# Fitting an antibody Fv to a DUF4440 domain-containing protein

A surface that mixes aromatic rings with charged and amide side chains poses a double problem. The rings need close nonpolar packing, while polar groups need partners to replace the water they lose. The site considered here, on a DUF4440 domain-containing protein from Bacillales, is such a surface. All structures and binding outcomes below are computed predictions, not measurements.

Target: MMLELQNRLYEFTRMHDDFISDWNHAMSSGDTSSVDRMSEDYYVAFFTRGNEKPAFFTKQEALNGMEQSVKHFIGSKKRFENRVIRLRDNENAVVFYELLIVKDENILARLFTIENWKFINGKWMIIRETEEPIS

Starting Fv: VH: EVQLVQSGAEVKKPGSSVKVSCKASGYDFDKYILHWVRQAPGQGLEWIGEIVPLLEIAKYNQKFKDRATLTVDKSTSTAYMELSSLRSEDTAVYYCARMVNDYDNADANVWGQGTLVTVSS VL: DIQMTQSPSSVSASVGDRVTITCKASQSIGSELAWYQQKPGKSPKLLIYKVNNRGSGVPSRFSDSGSGTDFTLTISSLQPEDFATYFCQQYYSSPYTFGGGTKVEIK

The predicted pose of the binder on its target:
Amino acid sequence: MMLELQNRLYEFTRMHDDFISDWNHAMSSGDTSSVDRMSEDYYVAFFTRGNEKPAFFTKQEALNGMEQSVKHFIGSKKRFENRVIRLRDNENAVVFYELLIVKDENILARLFTIENWKFINGKWMIIRETEEPIS
Amino acid sequence: EVQLVQSGAEVKKPGSSVKVSCKASGYDFDKYILHWVRQAPGQGLEWIGEIVPLLEIAKYNQKFKDRATLTVDKSTSTAYMELSSLRSEDTAVYYCARMVNDYDNADANVWGQGTLVTVSS
Amino acid sequence: DIQMTQSPSSVSASVGDRVTITCKASQSIGSELAWYQQKPGKSPKLLIYKVNNRGSGVPSRFSDSGSGTDFTLTISSLQPEDFATYFCQQYYSSPYTFGGGTKVEIK
Repeated sequence: MMLELQNRLYEFTRMHDDFISDWNHAMSSGDTSSVDRMSEDYYVAFFTRGNEKPAFFTKQEALNGMEQSVKHFIGSKKRFENRVIRLRDNENAVVFYELLIVKDENILARLFTIENWKFINGKWMIIRETEEPIS
Repeated sequence: EVQLVQSGAEVKKPGSSVKVSCKASGYDFDKYILHWVRQAPGQGLEWIGEIVPLLEIAKYNQKFKDRATLTVDKSTSTAYMELSSLRSEDTAVYYCARMVNDYDNADANVWGQGTLVTVSS
Repeated sequence: DIQMTQSPSSVSASVGDRVTITCKASQSIGSELAWYQQKPGKSPKLLIYKVNNRGSGVPSRFSDSGSGTDFTLTISSLQPEDFATYFCQQYYSSPYTFGGGTKVEIK
């Protein structure tokens, strides 16, 4: 019986549902303060079309980008399509989804997103993201 | 030494289009939104729109949405603003700019030198 | 759209005078306001943003105050190099809008 792993997955999934809700609050308000799960060593690797090396964003650069992004896309929603959650172990998780930014039924952006999560001091924290625009 | 260097002045006839370029240097072009603003005689400054170079996605002031097109060429770190169906009231100095946000210090605010576009009737 | 109403439209003052410029937003913008200085033929130069965040190299005689809808730029002791047009800009909500400007004339 994998009761501990199933409880861990359930807890993570509920936390991640809250993370999605926090993002959509930020998209409606323009205020990213509710999206506060980034770890001390958080970074983003962003792959553009035709480039094998990512644009690398330090934590501060990524936080700046998040703030600019929610103002740019104000009033839009993030949809996390085809989300897959995998626990690597009791303290590490990977999430994949297709991110859509949608406003008034129009898709403004689509990205493949991979999130790496770690359980740190009693709390699930995102330690890095990999992003790639779909088109 | 962050710089935004714009293309030269242009004189256009009504009904034509203009495309102004803005070459960025001294920073990672993909990491900052670029804005376009114009300044006409007798009118204040007017925000035209902004582009996210990383995603190549633009947002426009509703006033310009049907006539303005913002694009980027990431390989040359260059942004472009095209304005179509020009009228005499489009005569202005056009600027590209990086604008402040709450995370950056004031040194992140950088304006191009401006491009005068004159539309003669 | 958020309208920014700036006053006065011009002011004549002597070197050493205190100059006050006001900017009113048609709705609350929190503290997301920027002040620019522009000299003839030049691009705008940022002075202060987010209330009390002076740009690098901006003299301490420039200060601002306000929150919500009412904002003030103050030049505590006007210098000859302060001849310019000053304007405010809200960056709270697009379209980002600017005040009409205040021309400061010295002597």

Binder residues carry the prefix VH or VL, and unprefixed residues belong to the target. Numbering runs sequentially along each chain and follows no antibody scheme. Each step is compared with the current lead, initially the starting Fv.

## Step 1: VH Leu54→Phe + VH Asp102→Asn + VL Glu32→Ala + VL Tyr91→Val

VH Leu54 in CDR-H2 rests against Phe46 and Phe57. VH Asp102 in CDR-H3 and VL Glu32 in CDR-L1 lie near the like-charged Glu67. Lys71 forms a salt bridge with VL Glu32 and a hydrogen bond with the backbone of VL Tyr91 in CDR-L3.

The variant ranks far worse and cannot be placed reliably on the target. Losing the salt bridge may outweigh any relief of repulsion, but no mutation can be singled out.

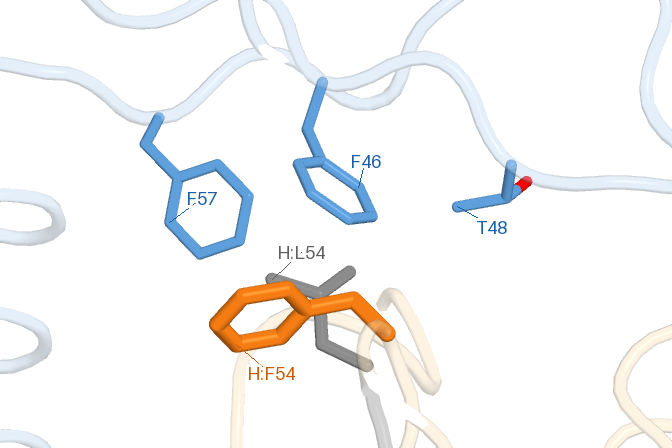
VH Leu54→Phe beside Phe46, Thr48 and Phe57, with the old side chain gray, the new one orange and target residues blue. Only one of the repeated predictions is pictured each time, with dashes for its possible hydrogen bonds; some don't hold up in repeat predictions, and the text doesn't count them.

## Step 2: VH Val52→Ile + VL Tyr92→Lys

VH Val52 in CDR-H2 lies against His72, while VL Tyr92 in CDR-L3 only grazes Lys71.

This pair ranks better and is carried forward. VH Ile52, larger by a methylene group, reaches Phe73 as well as His72, whereas VL Lys92 stays peripheral. The added nonpolar packing is the likelier explanation, though neither mutation is tested alone.

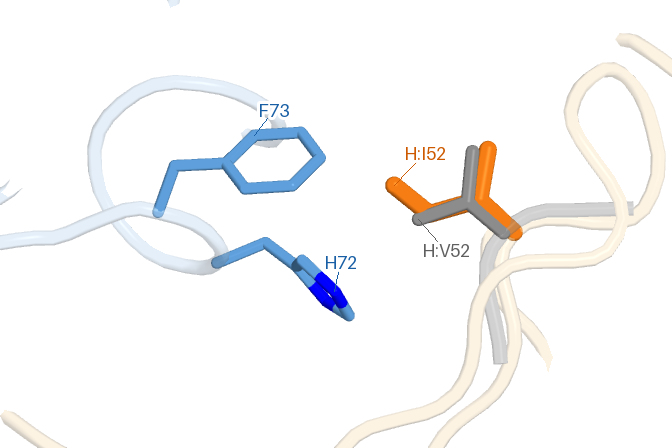
VH Val52→Ile beside His72 and Phe73.

## Step 3: VH Ile52→Ser + VH Leu54→Val + VH Leu55→Ile + VH Lys59→Gln

Within CDR-H2, VH Ile52 covers His72 and Phe73, VH Leu54 covers Phe46 and Phe57, and VH Leu55 meets Phe46. VH Lys59 lies along His72 and hydrogen-bonds to the backbones of Lys71 and His72.

The result is a far poorer predicted binder. VH Ser52 hardly reaches His72, VH Val54 loses Phe57, and VH Gln59 keeps the packing without the hydrogen bonds. New contacts, including VH Ile55 with Phe73, apparently cannot compensate for the shortened side chains.

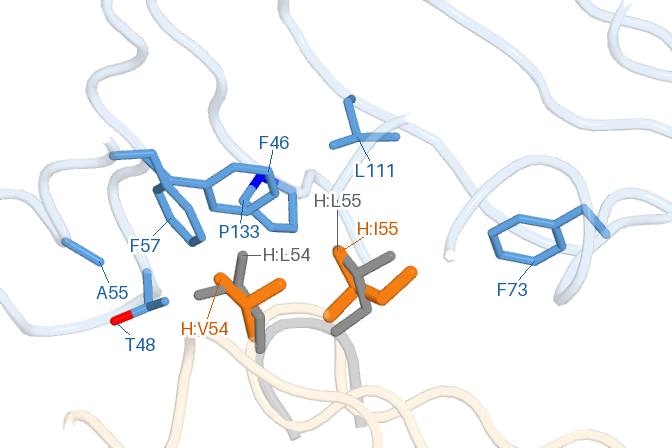
VH Leu54→Val + VH Leu55→Ile near Phe46, Phe57 and Phe73.

## Step 4: VH Lys31→Arg + VH Tyr32→Leu + VH Glu50→His + VH Asn101→Ser

VH Lys31 in CDR-H1 pairs with Glu61, lies against Phe57 and hydrogen-bonds to the Phe56 backbone. VH Glu50 in CDR-H2 hydrogen-bonds to His72. VH Tyr32 and, in CDR-H3, VH Asn101 skim Asn64 and Gln68.

The design ranks far worse and docks differently. VH Arg31 now meets Arg49 and Ser135, while VH His50 has left His72. The original polar pairs may help set the orientation, but the move obscures individual effects.

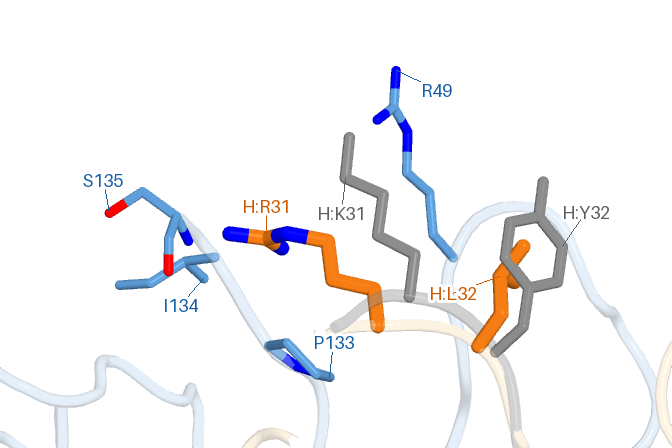
VH Lys31→Arg + VH Tyr32→Leu near Arg49 and Ser135, with the old binder laid onto the new pose.

## Step 5: VH Asp102→Ser + VH Ala108→Glu

In the current lead, neither of these CDR-H3 residues makes a persistent target contact.

The ranking is essentially unchanged, so the lead stands. VH Ser102 brushes Glu67 and Lys71, VH Glu108 finds no stable partner, and framework VH Lys74 gains contact with Thr48. The mutated side chains seem too loosely engaged here to matter.

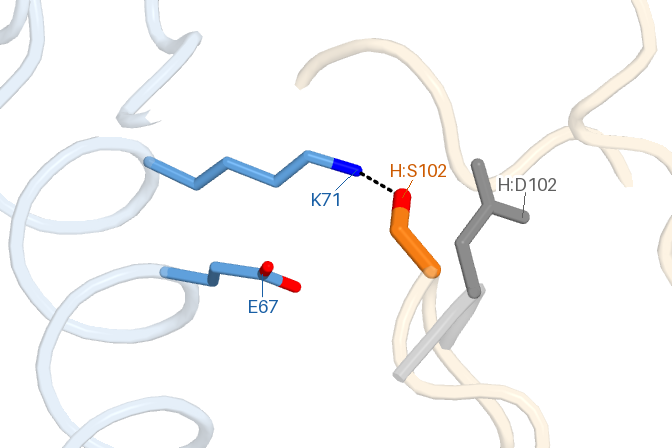
VH Asp102→Ser beside Glu67 and Lys71.

## Step 6: VH Ile57→Leu + VH Asn101→Ser + VH Asp104→Ser + VL Ser94→Leu

VH Ile57 in CDR-H2 contacts Phe73. In CDR-H3, VH Asn101 skims Asn64 and Gln68, and VH Asp104 hydrogen-bonds to Asn64. VL Ser94 in CDR-L3 has no consistent partner.

The variant is a better predicted binder and becomes the current lead. VH Ser101 hydrogen-bonds to Asn64 and Glu67, VL Leu94 lies against Lys71, and VH Leu57 retains Phe73. VH Ser104 gives up the Asn64 bond, and the VH Ile33 backbone loses its bond to Gln68. A small hydroxyl close to the helix and nonpolar cover for the lysine's hydrocarbon stem plausibly outweigh the losses.

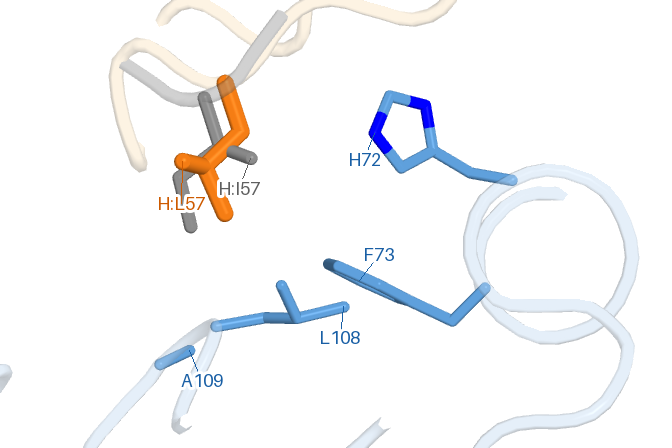
VH Ile57→Leu near His72, Phe73, Leu108 and Ala109.

## Step 7: VH Ser101→Asp + VH Ser104→Gly

VH Ser101 bonds to Asn64 and Glu67, while VH Ser104 lightly touches Asn64.

Replacing both ranks far worse. VH Asp101 lacks the serine's bonds, VH Gly104 disengages, and neighboring CDR-H3 backbone bonds to Glu67 and Gln60 disappear. A carboxylate cannot stand in for a hydroxyl donor and probably repels Glu67. Glycine may also loosen the loop.

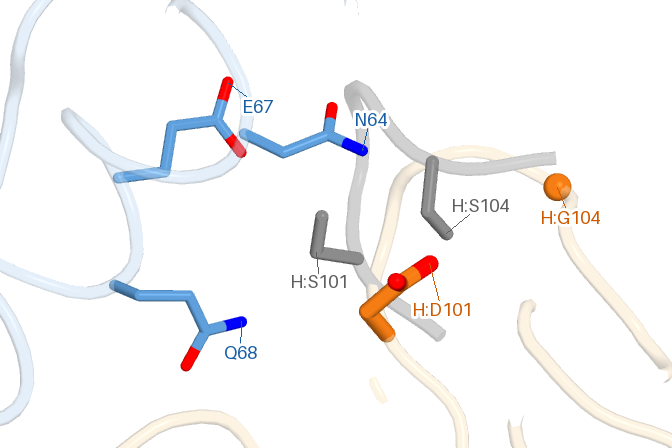
VH Ser101→Asp + VH Ser104→Gly beside Asn64, Glu67 and Gln68.

## Step 8: VH Ser101→Phe + VL Lys92→Met

Nonpolar side chains replace VH Ser101, the partner of Asn64 and Glu67, and VL Lys92, at the fringe of Lys71.

This design ranks worse. VH Phe101 makes no lasting contact, CDR-H3 loses backbone bonds to Glu67 and Gln60, and VH Tyr103 leaves Leu63. VL Met92 remains marginal, so a ring that fits poorly against the polar helix is the likelier cause.

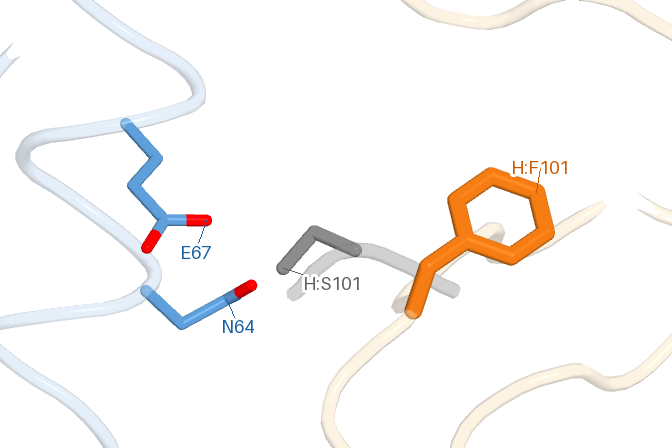
VH Ser101→Phe beside Asn64 and Glu67.

## Step 9: VH Ser101→Tyr + VL Leu94→Trp

Aromatic rings replace VH Ser101, bonded to Asn64 and Glu67, and VL Leu94, which covers Lys71.

A far poorer predicted binder results, with no dependable pose from which to read contacts. Tyrosine carries its hydroxyl much farther from the backbone than serine does, and either ring may be too bulky.

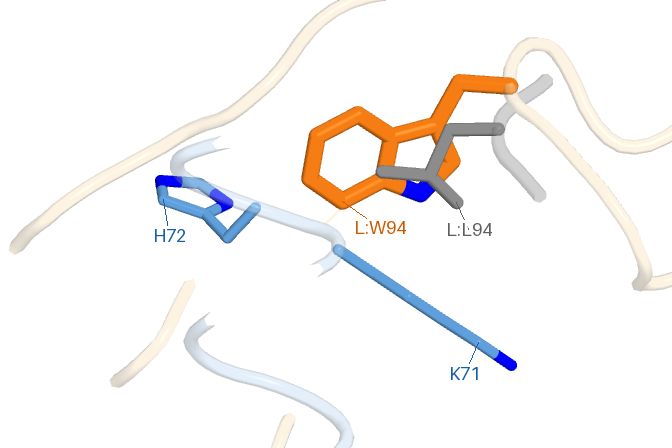
VL Leu94→Trp beside Lys71 and His72.

## Step 10: VH Lys31→Phe + VH Ala58→Thr + VH Ser104→Ile + VL Glu32→Thr

VH Lys31 and VL Glu32 form the salt bridges to Glu61 and Lys71, respectively. VH Ala58 in CDR-H2 just reaches His72, and VH Ser104 brushes Asn64.

The variant ranks far worse, and its position on the target is uncertain. Removing the charged partners is a plausible cause, although there are no reliable contacts to confirm it.

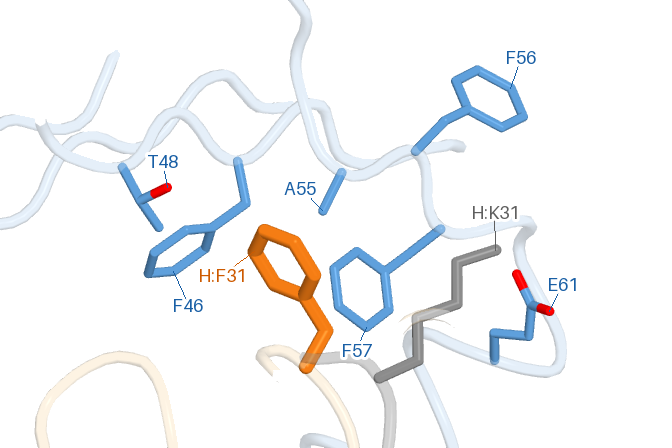
VH Lys31→Phe near Phe56, Phe57 and Glu61, with the variant laid onto the earlier design's pose.

## Step 11: VH Asp30→His + VH Leu54→Phe + VH Tyr103→Lys + VL Tyr91→Trp

VH Asp30 in CDR-H1 grazes Thr48 and Phe57, and VH Leu54 packs against both and Phe46. VH Tyr103 lies across Leu63, Asn64 and Glu67, its backbone bonding to Gln60 and Glu67. The VL Tyr91 backbone bonds to Lys71.

Together the mutations rank far worse. VH Phe54 retains only Phe46, VL Trp91 loses the Lys71 bond, and VH Lys103 loses Glu67 despite its complementary charge. Shape may matter more at these positions than added bulk or charge.

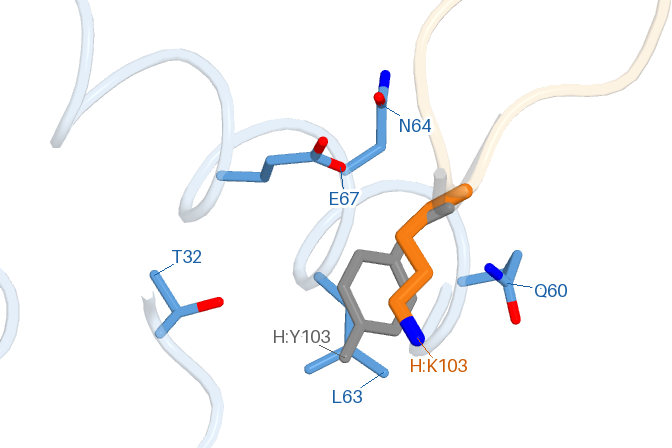
VH Tyr103→Lys near Gln60, Leu63, Asn64 and Glu67.

## Step 12: VH Ile33→Phe + VH Asp102→Ser + VH Asn105→Lys + VH Ala108→Glu

VH Ile33 in CDR-H1 touches Gln68. VH Asp102 bonds to Glu67 through its backbone while holding a like charge nearby. VH Asn105 and VH Ala108, also in CDR-H3, have no regular partners.

The combination ranks better and becomes the current lead. VH Phe33 spans Gln68 and Ser69. VH Ser102 keeps the backbone bond and adds a side-chain bond to Glu67. VH Lys105 packs against Gln60, VH Glu108 hydrogen-bonds to it, and VH Ser104 bonds to Asn64.

Trading repulsion for a hydrogen bond should help, yet the same mutations at VH 102 and VH 108 make little difference in step 5. Either their value depends on the surrounding loop, or the other mutations supply the gain.

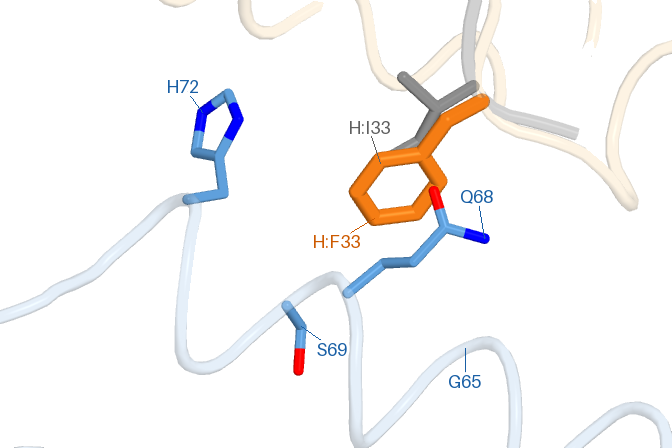
VH Ile33→Phe near Gly65, Gln68, Ser69 and His72.

## Step 13: VH Asp30→Ser + VH Lys59→Asn

VH Asp30 skirts Thr48, Ala55 and Phe57. VH Lys59 lies against His72 and bonds to its backbone, close to the target's like-charged Lys103.

The variant ranks about level and is not adopted. VH Asn59 preserves the His72 contacts without the charge, and VH Ser30 stays peripheral. Any benefit may be offset by lost CDR-H2 packing against Thr48 and Pro133.

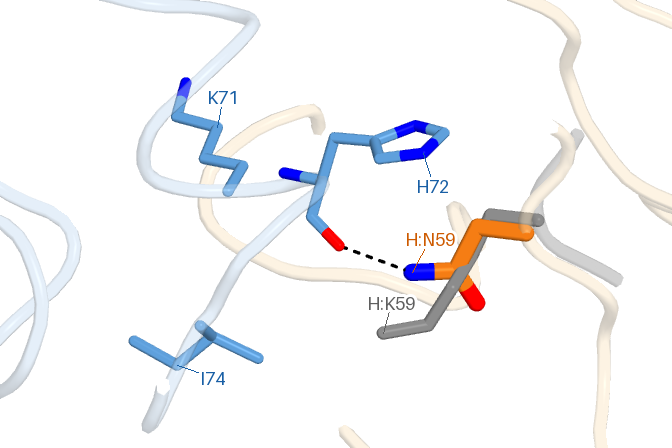
VH Lys59→Asn beside Lys71, His72 and Ile74.

## Step 14: VH Tyr32→Arg + VL Tyr91→Met

VH Tyr32 in CDR-H1 makes glancing contact with Glu61, and the VL Tyr91 backbone bonds to Lys71.

The pair gives a poorer predicted binder. VL Met91 keeps the bond, while VH Arg32 merely brushes Asn64. Elsewhere, VH Leu54 loses Thr48 and CDR-H3 loses some contact with Glu67. The local contacts explain little, but one or both tyrosines may support neighboring loops.

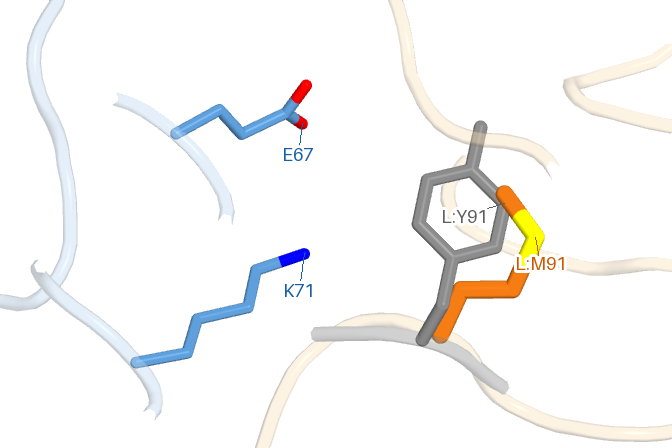
VL Tyr91→Met beside Glu67 and Lys71.

## Step 15: VH Asp28→Gly + VH Leu54→Gln

VH Asp28 in CDR-H1 scarcely reaches Ala55, whereas VH Leu54 nestles among Phe46, Thr48 and Phe57.

The design ranks worse. VH Gly28 disengages and VH Gln54 contacts only Phe46, as valine and phenylalanine do here. Leucine's branched, nonpolar tip seems to suit this patch, although every replacement comes with other mutations.

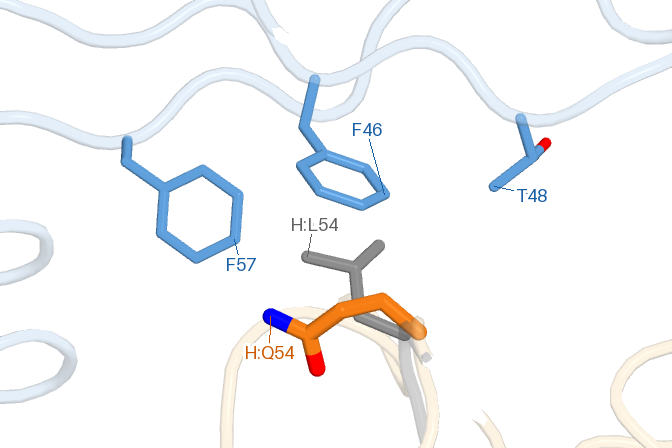
VH Leu54→Gln beside Phe46, Thr48 and Phe57.

## Step 16: VH Glu108→Leu + VL Lys92→Asp

VH Glu108 hydrogen-bonds to Gln60, and VL Lys92 remains at the edge of Lys71.

This variant is a poorer predicted binder. VH Leu108 cannot make the Gln60 bond, and VL Asp92 forms no salt bridge. VH Tyr32 gains a bond to Glu61, but VH Ser104 loses its bond to Asn64, suggesting that the glutamate helps seat CDR-H3 in this lead.

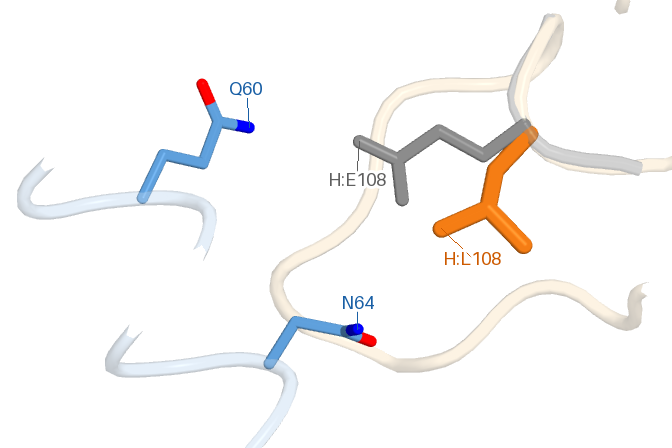
VH Glu108→Leu beside Gln60 and Asn64.

## Step 17: VH Leu55→Asn + VH Glu108→Arg

VH Leu55 now rests on Pro133, and VH Glu108 bonds to Gln60.

The double mutant ranks far worse. VH Asn55 only skims Phe73, VH Arg108 has no settled contact, and the bond from VH Ser104 to Asn64 again disappears. Weakening nonpolar packing and the polar network together probably explains the large drop.

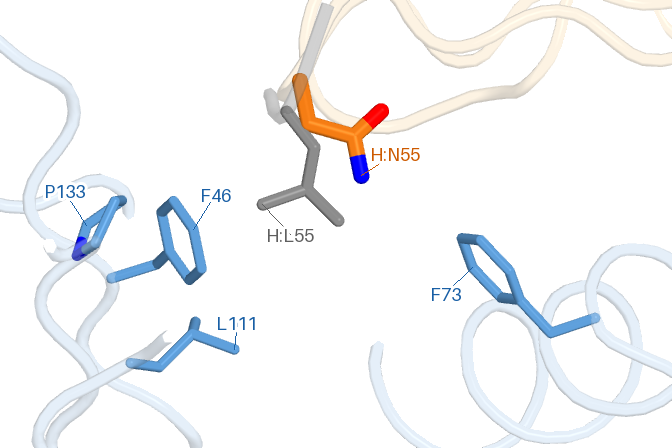
VH Leu55→Asn near Phe46, Phe73, Leu111 and Pro133.

## The final design and what the target favors

The best design is the lead from step 12, which carries the mutations of steps 2, 6 and 12. It ranks far better than the starting Fv, and its interface is predicted with confidence.

Final Fv: VH: EVQLVQSGAEVKKPGSSVKVSCKASGYDFDKYFLHWVRQAPGQGLEWIGEIIPLLELAKYNQKFKDRATLTVDKSTSTAYMELSSLRSEDTAVYYCARMVSSYSKADENVWGQGTLVTVSS VL: DIQMTQSPSSVSASVGDRVTITCKASQSIGSELAWYQQKPGKSPKLLIYKVNNRGSGVPSRFSDSGSGTDFTLTISSLQPEDFATYFCQQYKSLPYTFGGGTKVEIK

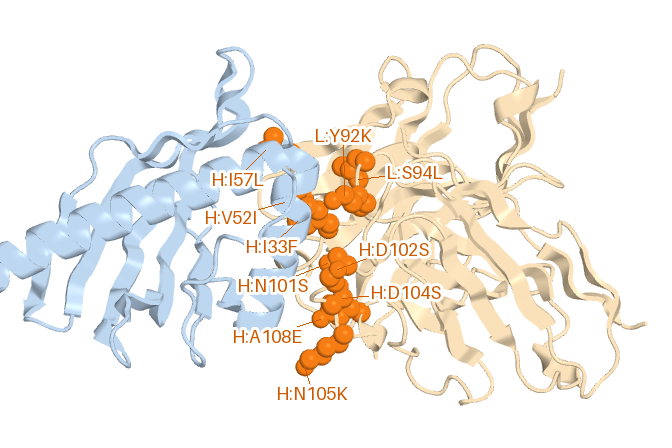
The final complex, with the target pale blue, the binder pale orange and side chains that differ from the start as orange spheres.

Because mutations come in groups, preferences at single positions remain inferences. On the aromatic surface, the predictions favor branched aliphatic side chains: VH Ile52 and VH Leu57 at Phe73, VH Leu54 across Phe46 and Phe57, and VH Leu55 at Pro133.

Along the polar helix, they favor small hydroxyl side chains at VH 101, VH 102 and VH 104, facing Asn64 and Glu67, with VH Glu108 accepting a bond from Gln60. VH Phe33 and VH Tyr103 supply aromatic packing. VH Lys31 pairs with Glu61, and VH Glu50 bonds to His72, whose backbone takes either lysine or asparagine at VH 59. VL Glu32, VL Leu94 and the VL Tyr91 backbone surround Lys71.

The predictions disfavor acidic or bulky residues at VH 101, shorter or polar replacements for the aliphatic residues of CDR-H2, a ring at VH 54, and removal of the salt bridges or the established Gln60 bond.